# Side-chain changes in a minibinder against a ribosomal subunit interface protein

The target is a bacterial ribosomal subunit interface protein: MLAEDVKIRFSGFEPTQELRSAIYVLLNQLYLKSPSRSFVKVTFTLTNGIFEGVIKVTSTAENFVAKATDAHVANLSHKLVDAVHGQLEKWKSLRFDK

The starting design is an 87-residue minibinder: DDDDEIFEKAMDIMLRIIFSIVDQIAHPKNIDEKEKSSLISALSDALKFAEDFLKKAKKKKANPKLIKAMEELKKALERFIEKLKSQ

Backbone model:
Amino acid sequence: MLAEDVKIRFSGFEPTQELRSAIYVLLNQLYLKSPSRSFVKVTFTLTNGIFEGVIKVTSTAENFVAKATDAHVANLSHKLVDAVHGQLEKWKSLRFDK
Amino acid sequence: DDDDEIFEKAMDIMLRIIFSIVDQIAHPKNIDEKEKSSLISALSDALKFAEDFLKKAKKKKANPKLIKAMEELKKALERFIEKLKSQ
């Protein structure tokens, strides 16, 4: 199987298939808003009852990175995506205003 | 345009509903038959929403990767509903 343009990694826990699939849809939504030929990677790590997440969107045009923590992976997923989406929208507005 | 904004808003609402349910079911324990029936009903409603969204996405010719991701989510929800019914 060829690698997808969206990659999710989990460390310190195993998600349910339902949760993994929901995160995958959310990240594909972000991917479609990202610059052409982007790669989206999210890593979730559980340490001492707290989830930490790191999301990276890399492209030839720009790179976007966000990090957050939460007690729940679902909320953490939305935090990470919201943060990158905000960076992406700021980047787009600077380009289109010029 | 307006159709694209409506489509994106519908997707955001659908995802919010699904995430709320999926987070709750990560480790269900000590649920009685009434709670189990309520959960199946909520999952079935979420699945119907996902099916209706998927029809709109295909008609709009949305990105194939998004459609595939939605189909996998739909399959995961269907399998979980069947698992609950068999317990």

The site centers on a target helix running from about E18 to K33, with A74 and H78 on another helix alongside. Nonpolar target residues such as A22, V25, L26 and L32 lie among polar ones, including Q29 and loop residue D5. The binder covers this surface with its first and third helices.

All structures and effects on binding described here come from calculation, with nothing measured in the laboratory. Each mutant is built on and compared with the baseline, the best design so far. Changes are always in the binder, and target residues are labelled as such.

1. What does A69N do, where a helix 3 alanine rests against target Y24 and V25? Result: Predicted affinity decreases sharply, so the baseline stays. The asparagine hydrogen-bonds to target N28 and the V25 backbone, but the binder shifts, trading contacts elsewhere. In these surroundings, the larger side chain may fit only by moving the binder.

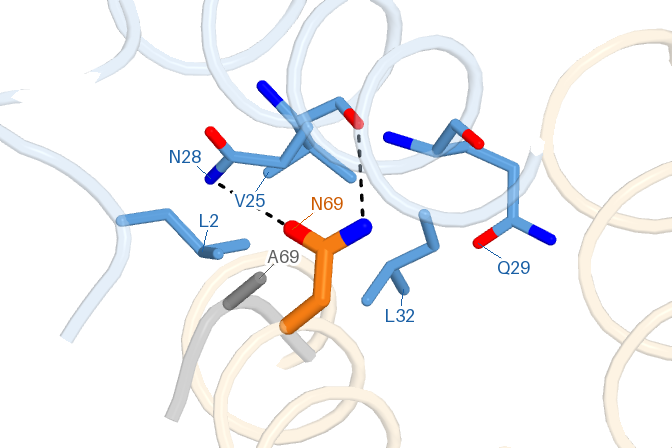
A69N near target V25 and N28, with the old binder laid onto the new pose (old side chain gray, new orange, target blue). Dashes in these pictures mark polar contacts in a single prediction; the text counts only contacts that most of the models share.

2. How do E8D, N63L and R79M fare, replacing a salt bridge to target K33, a loop contact with target L32 and a glancing touch on target Q17? Result: The calculation strongly disfavors them. It finds no reliable binding arrangement, so the cause is unclear.

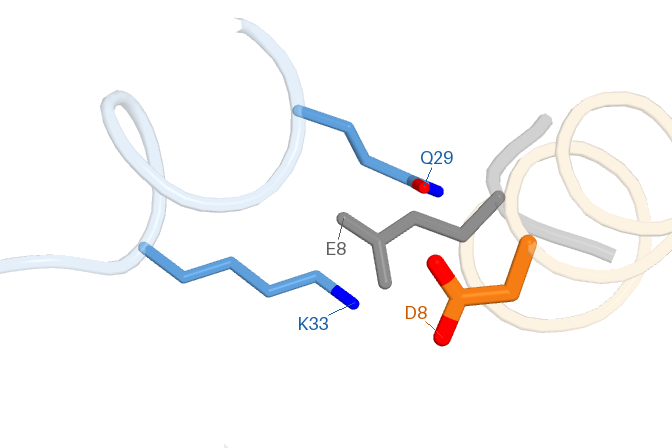
E8D near target Q29 and K33, with the mutant laid onto the earlier pose.

3. What about K65R, at a helix 3 lysine that forms a salt bridge with target D5? Result: Predicted affinity increases, and this becomes the baseline. Arginine keeps the bridge and also lies against target Y31. Its broad, flat guanidinium group probably suits a spot offering both an acid and an aromatic ring.

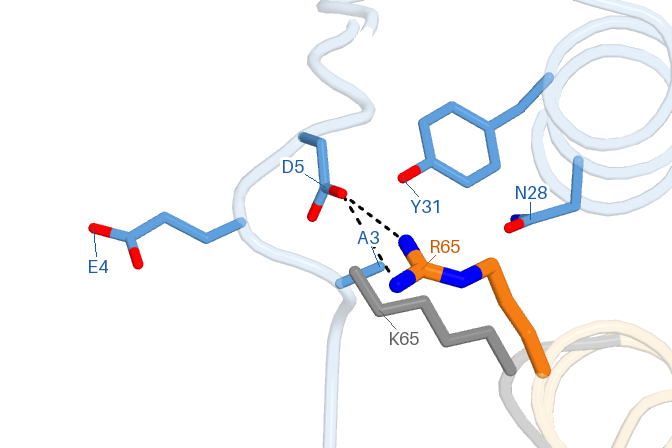
K65R with target D5, N28 and Y31.

4. Binder D23 hydrogen-bonds to target H72, binder A26 grazes target T16, and binder A76 contacts target E18. What follows from D23Q, A26L and A76V? Result: The mutant comes out far behind in the prediction, without a dependable placement. All three side chains grow, so crowding is plausible.

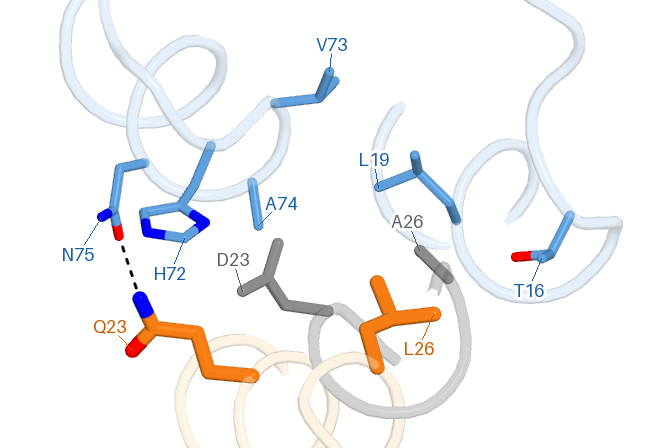
D23Q and A26L near target T16, L19, H72 and A74.

5. How does A69D compare with the alanine against target Y24 and V25? Result: It is predicted to be very damaging. No convincing complex emerges, perhaps because a carboxylate pressed against nonpolar groups loses its surrounding water without gaining a positive partner.

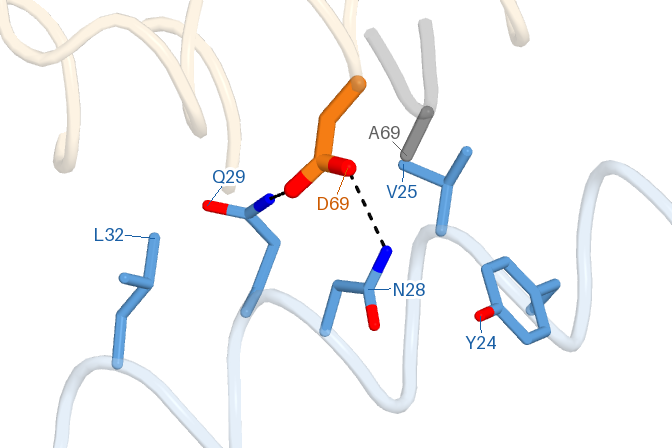
A69D beside target Y24, V25 and N28.

6. What happens with D23Q, R79S and F80L, whose original residues respectively hydrogen-bond to target H72, brush target Q17 and lean on target E18? Result: Predicted affinity decreases greatly. Binder Q23 still touches target H72 but lacks the hydrogen bond, binder S79 has no lasting contact, and binder L80 stays against target E18. Binder D12 also loses its bond to target Q29. The blame cannot be divided from this mutant alone.

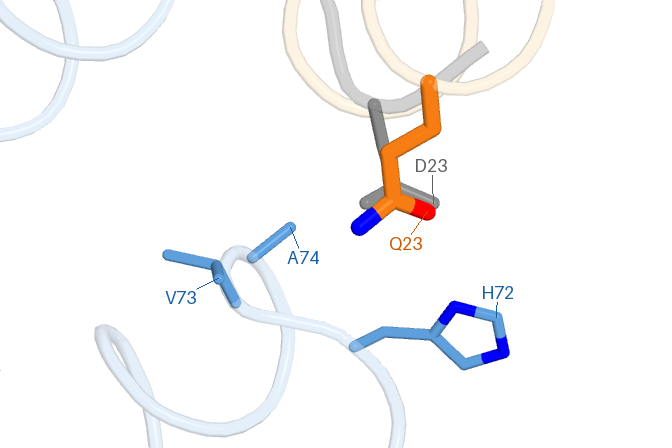
D23Q with target H72, V73 and A74.

7. What does R65N do to the arginine that engages target D5 and Y31? Result: It is computed to be highly unfavorable, and the binder cannot be placed with confidence. Short, neutral asparagine presumably lacks the reach and charge that lysine and arginine both offer target D5.

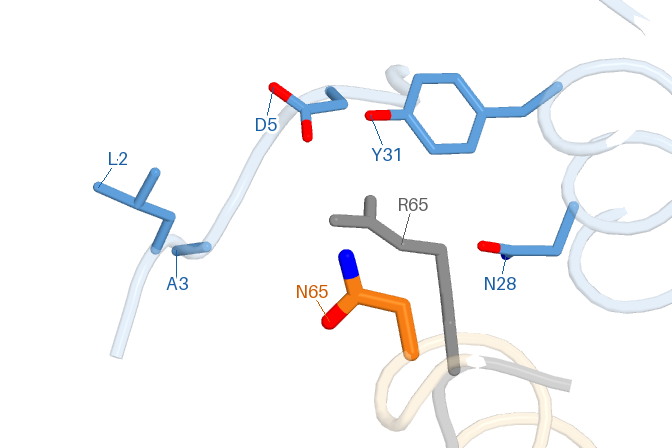
R65N near target D5 and Y31.

8. How does A76V fare alone, at a helix 3 alanine touching target E18? Result: It comes out behind in the prediction. Valine meets target S21 instead, and the binder shifts, losing its salt bridge to target K33 and its contacts with target H72. The branched side chain may need more room than this spot allows.

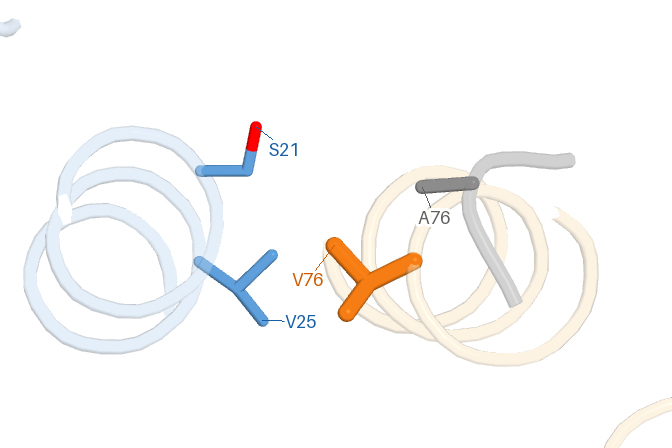
A76V near target S21 and V25, with the old binder laid onto the new pose.

9. Binder E8 and D12 both hydrogen-bond to target Q29, the former also pairing with target K33, while binder L77 skims target E18. What comes of E8G, D12A and L77V? Result: The calculation heavily disfavors the set and yields no trustworthy arrangement. Removing two partners of target Q29 could be responsible, and glycine may also loosen helix 1.

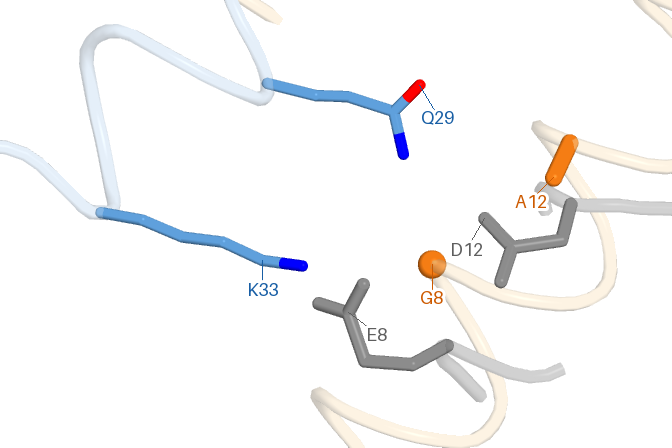
E8G and D12A opposite target Q29 and K33.

10. What about M11N, L15Y and M70L, at central residues that together cover target V25, L26 and Q29? Result: Predicted affinity decreases steeply, with no clear binding mode. Adding polar groups and altering shapes probably disrupts the nonpolar packing, though no single change is isolated.

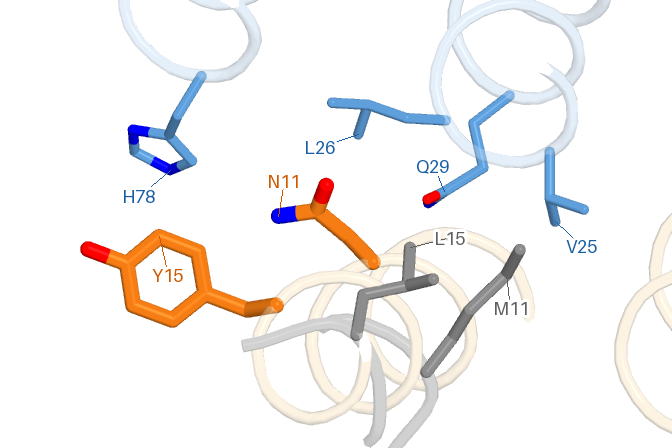
L15Y and M11N near target V25, L26 and Q29.

11. What does L66M do, where a helix 3 leucine only lightly meets target V25 and L32? Result: It is predicted to be severely damaging. Methionine contacts target N28, Q29 and L32, while binder E8 loses its salt bridge. The contacts do not readily explain so large a drop.

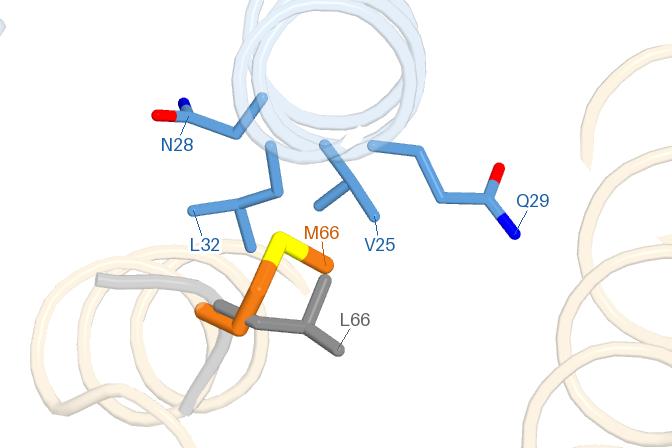
L66M among target V25, N28, Q29 and L32.

12. Binder A69 touches target Y24 and V25, binder E72 grazes target S21, and binder L73 covers target S21, A22 and V25. How do A69N, E72Q and L73M fare together? Result: The trio is favored by the calculation and becomes the baseline. Binder N69 hydrogen-bonds to the backbone of target V25, and binder M73 rests on that valine. Binder D12 takes over the salt bridge to target K33. Since A69N alone is strongly disfavored in the starting design, its context seems to matter, and flexible methionine may help make room.

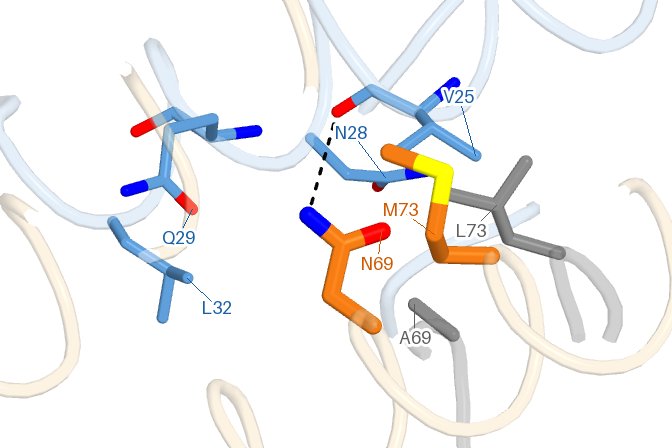
A69N and L73M near target V25 and N28, with the old binder laid onto the new pose.

13. What does F80L do alone, where a helix 3 phenylalanine lies against target E18? Result: The mutant falls far behind in the prediction. Leucine keeps that contact, but binder A26 parts from target T16 and E18. The larger ring may help hold this end of the interface in position.

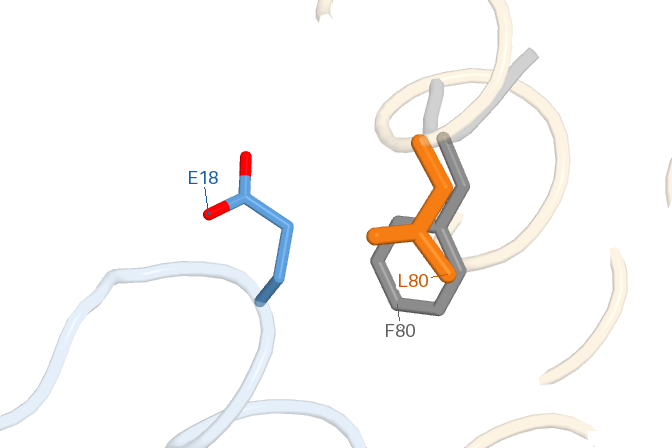
F80L beside target E18.

14. How about M11A, at a helix 1 methionine resting on target Q29? Result: Predicted affinity decreases substantially. Alanine hardly reaches the glutamine, and binder V22 loses touch with target E18 and L19. Methionine's length may help seat the whole helix.

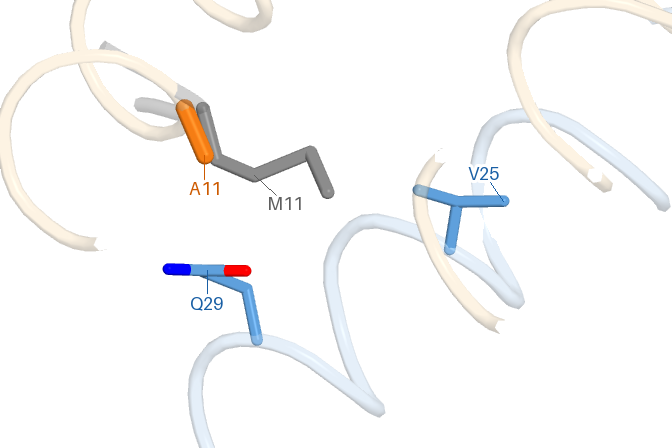
M11A near target V25 and Q29.

15. Binder E8 has a backbone hydrogen bond with target Q29, binder V22 touches target E18 and L19, and binder D23 now lacks a steady partner. What follows from E8D, V22I and D23Q? Result: The combination is computed to be very unfavorable. Binder D8 pairs with target K33 and binder Q23 reaches target H72, but the isoleucine makes only faint contacts and binder A26 loses its own. Poorer packing at this end may outweigh the gains.

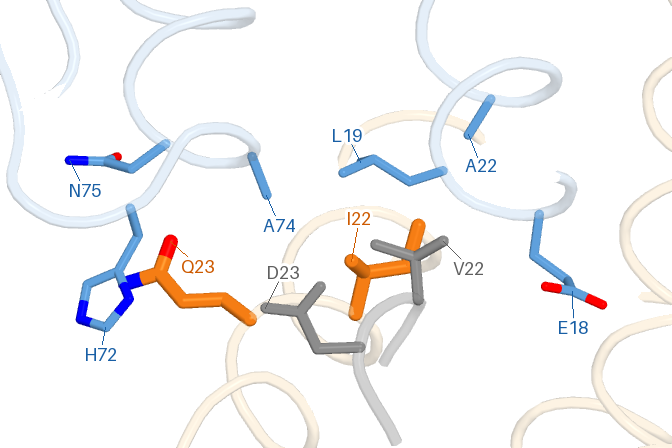
V22I and D23Q near target E18, L19, H72 and A74.

16. What does P28T do, at a loop proline with no consistent target contact? Result: The calculation strongly disfavors it. Threonine has no steady partner either, yet binder H27 gains contact with target H72 while several helix 1 contacts disappear. Proline's rigid ring may shape the loop and so position the helix.

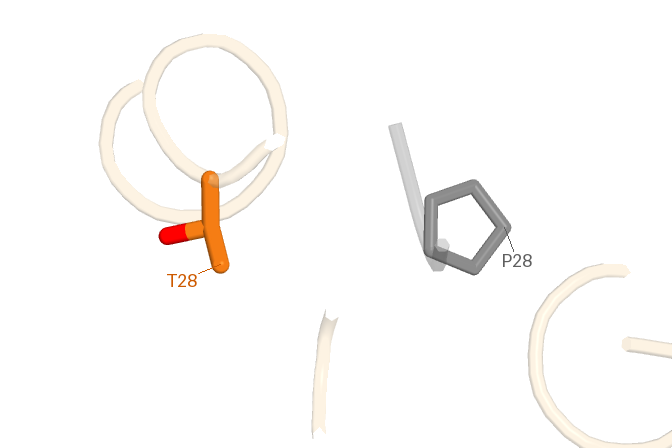
P28T with the old binder laid onto the new pose and no target residue close enough to draw.

17. How does E8M fare, replacing a helix 1 glutamate that makes a backbone hydrogen bond with target Q29? Result: It is predicted to be advantageous and joins the baseline. Methionine keeps the bond and settles against target Q29, L32 and K33. With binder D12 already pairing with that lysine, nonpolar packing probably offers more here than a second negative charge.

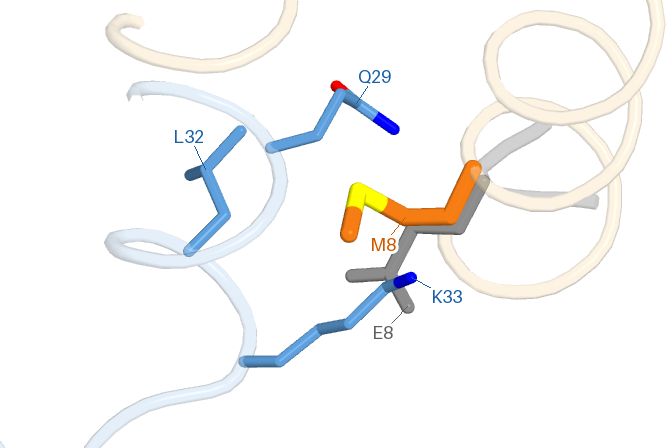
E8M with target Q29, L32 and K33.

18. What about L15K, at the helix 1 leucine covering target V25, L26 and Q29? Result: Predicted affinity decreases drastically, and no reliable complex is found. Lysine would likely bury an unpaired charge in the nonpolar center of the site.

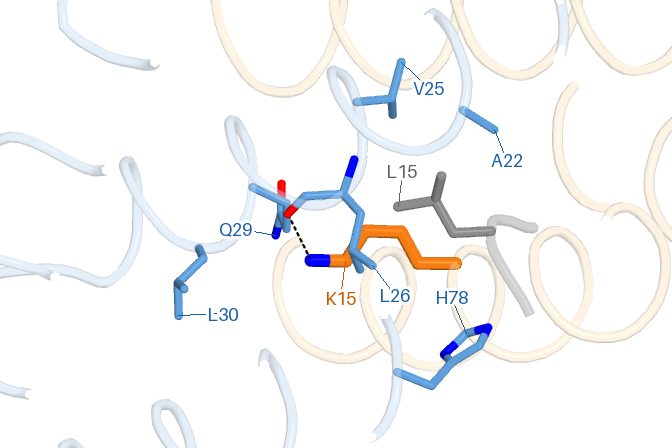
L15K near target V25, L26 and Q29.

19. Binder V22 contacts target E18 and L19, binder L66 touches target L32, and binder N69 hydrogen-bonds to target V25 and Q29. What do V22H, L66M and N69Y do? Result: They come out behind in the prediction and are not kept. Histidine and methionine retain the old partners, while tyrosine extends to target L32 but gives up the backbone bond to target V25. Binder M8 loses target Q29 and K33, possibly displaced by the bulky ring.

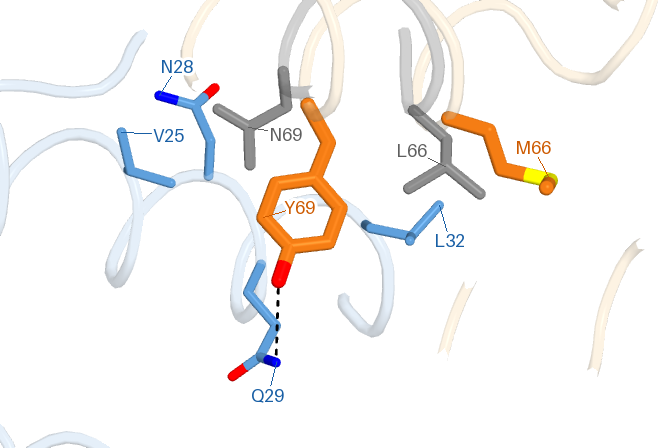
N69Y and L66M with target V25, N28, Q29 and L32.

The best design carries E8M, K65R, A69N, E72Q and L73M, and comes out far ahead of the start in the prediction: DDDDEIFMKAMDIMLRIIFSIVDQIAHPKNIDEKEKSSLISALSDALKFAEDFLKKAKKKKANPRLIKNMEQMKKALERFIEKLKSQ

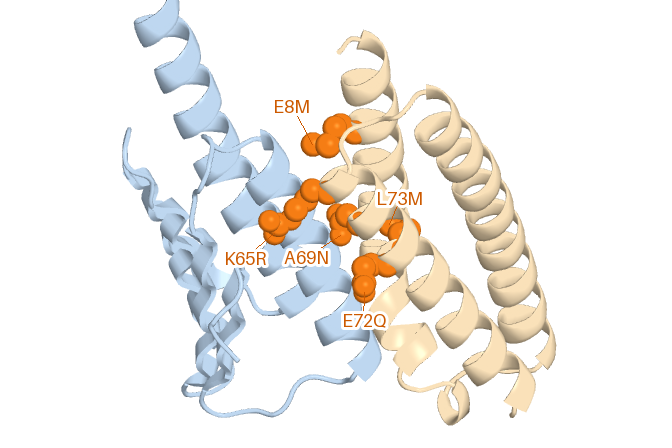
The final complex, with the target pale blue, the binder pale orange and side chains that differ from the start as orange spheres.

What does this target want from a binder? The predictions favor a nonpolar face on helix 1, with binder L15 over target V25 and L26, and methionines at binder positions 8 and 11 around target Q29. Binder F19, never varied, spans both target helices, while binder V22, A26 and the aromatic F80 gather around target E18.

Around that center, the favored design matches polar groups to partners: a long, positive binder R65 for target D5 and Y31, and an acidic binder D12 for target Q29 and K33. Binder N69 bonds to the target backbone, but is favored only in designs that also carry R65, Q72 and M73.

The calculations argue against lysine at binder position 15 or aspartate at 69, smaller side chains at 11, 65 or 80, valine at 76, methionine at 66, and threonine in place of the loop proline at 28. Several disfavored mutants gain contacts locally while losing others far away, so each change is best judged across the whole modelled interface.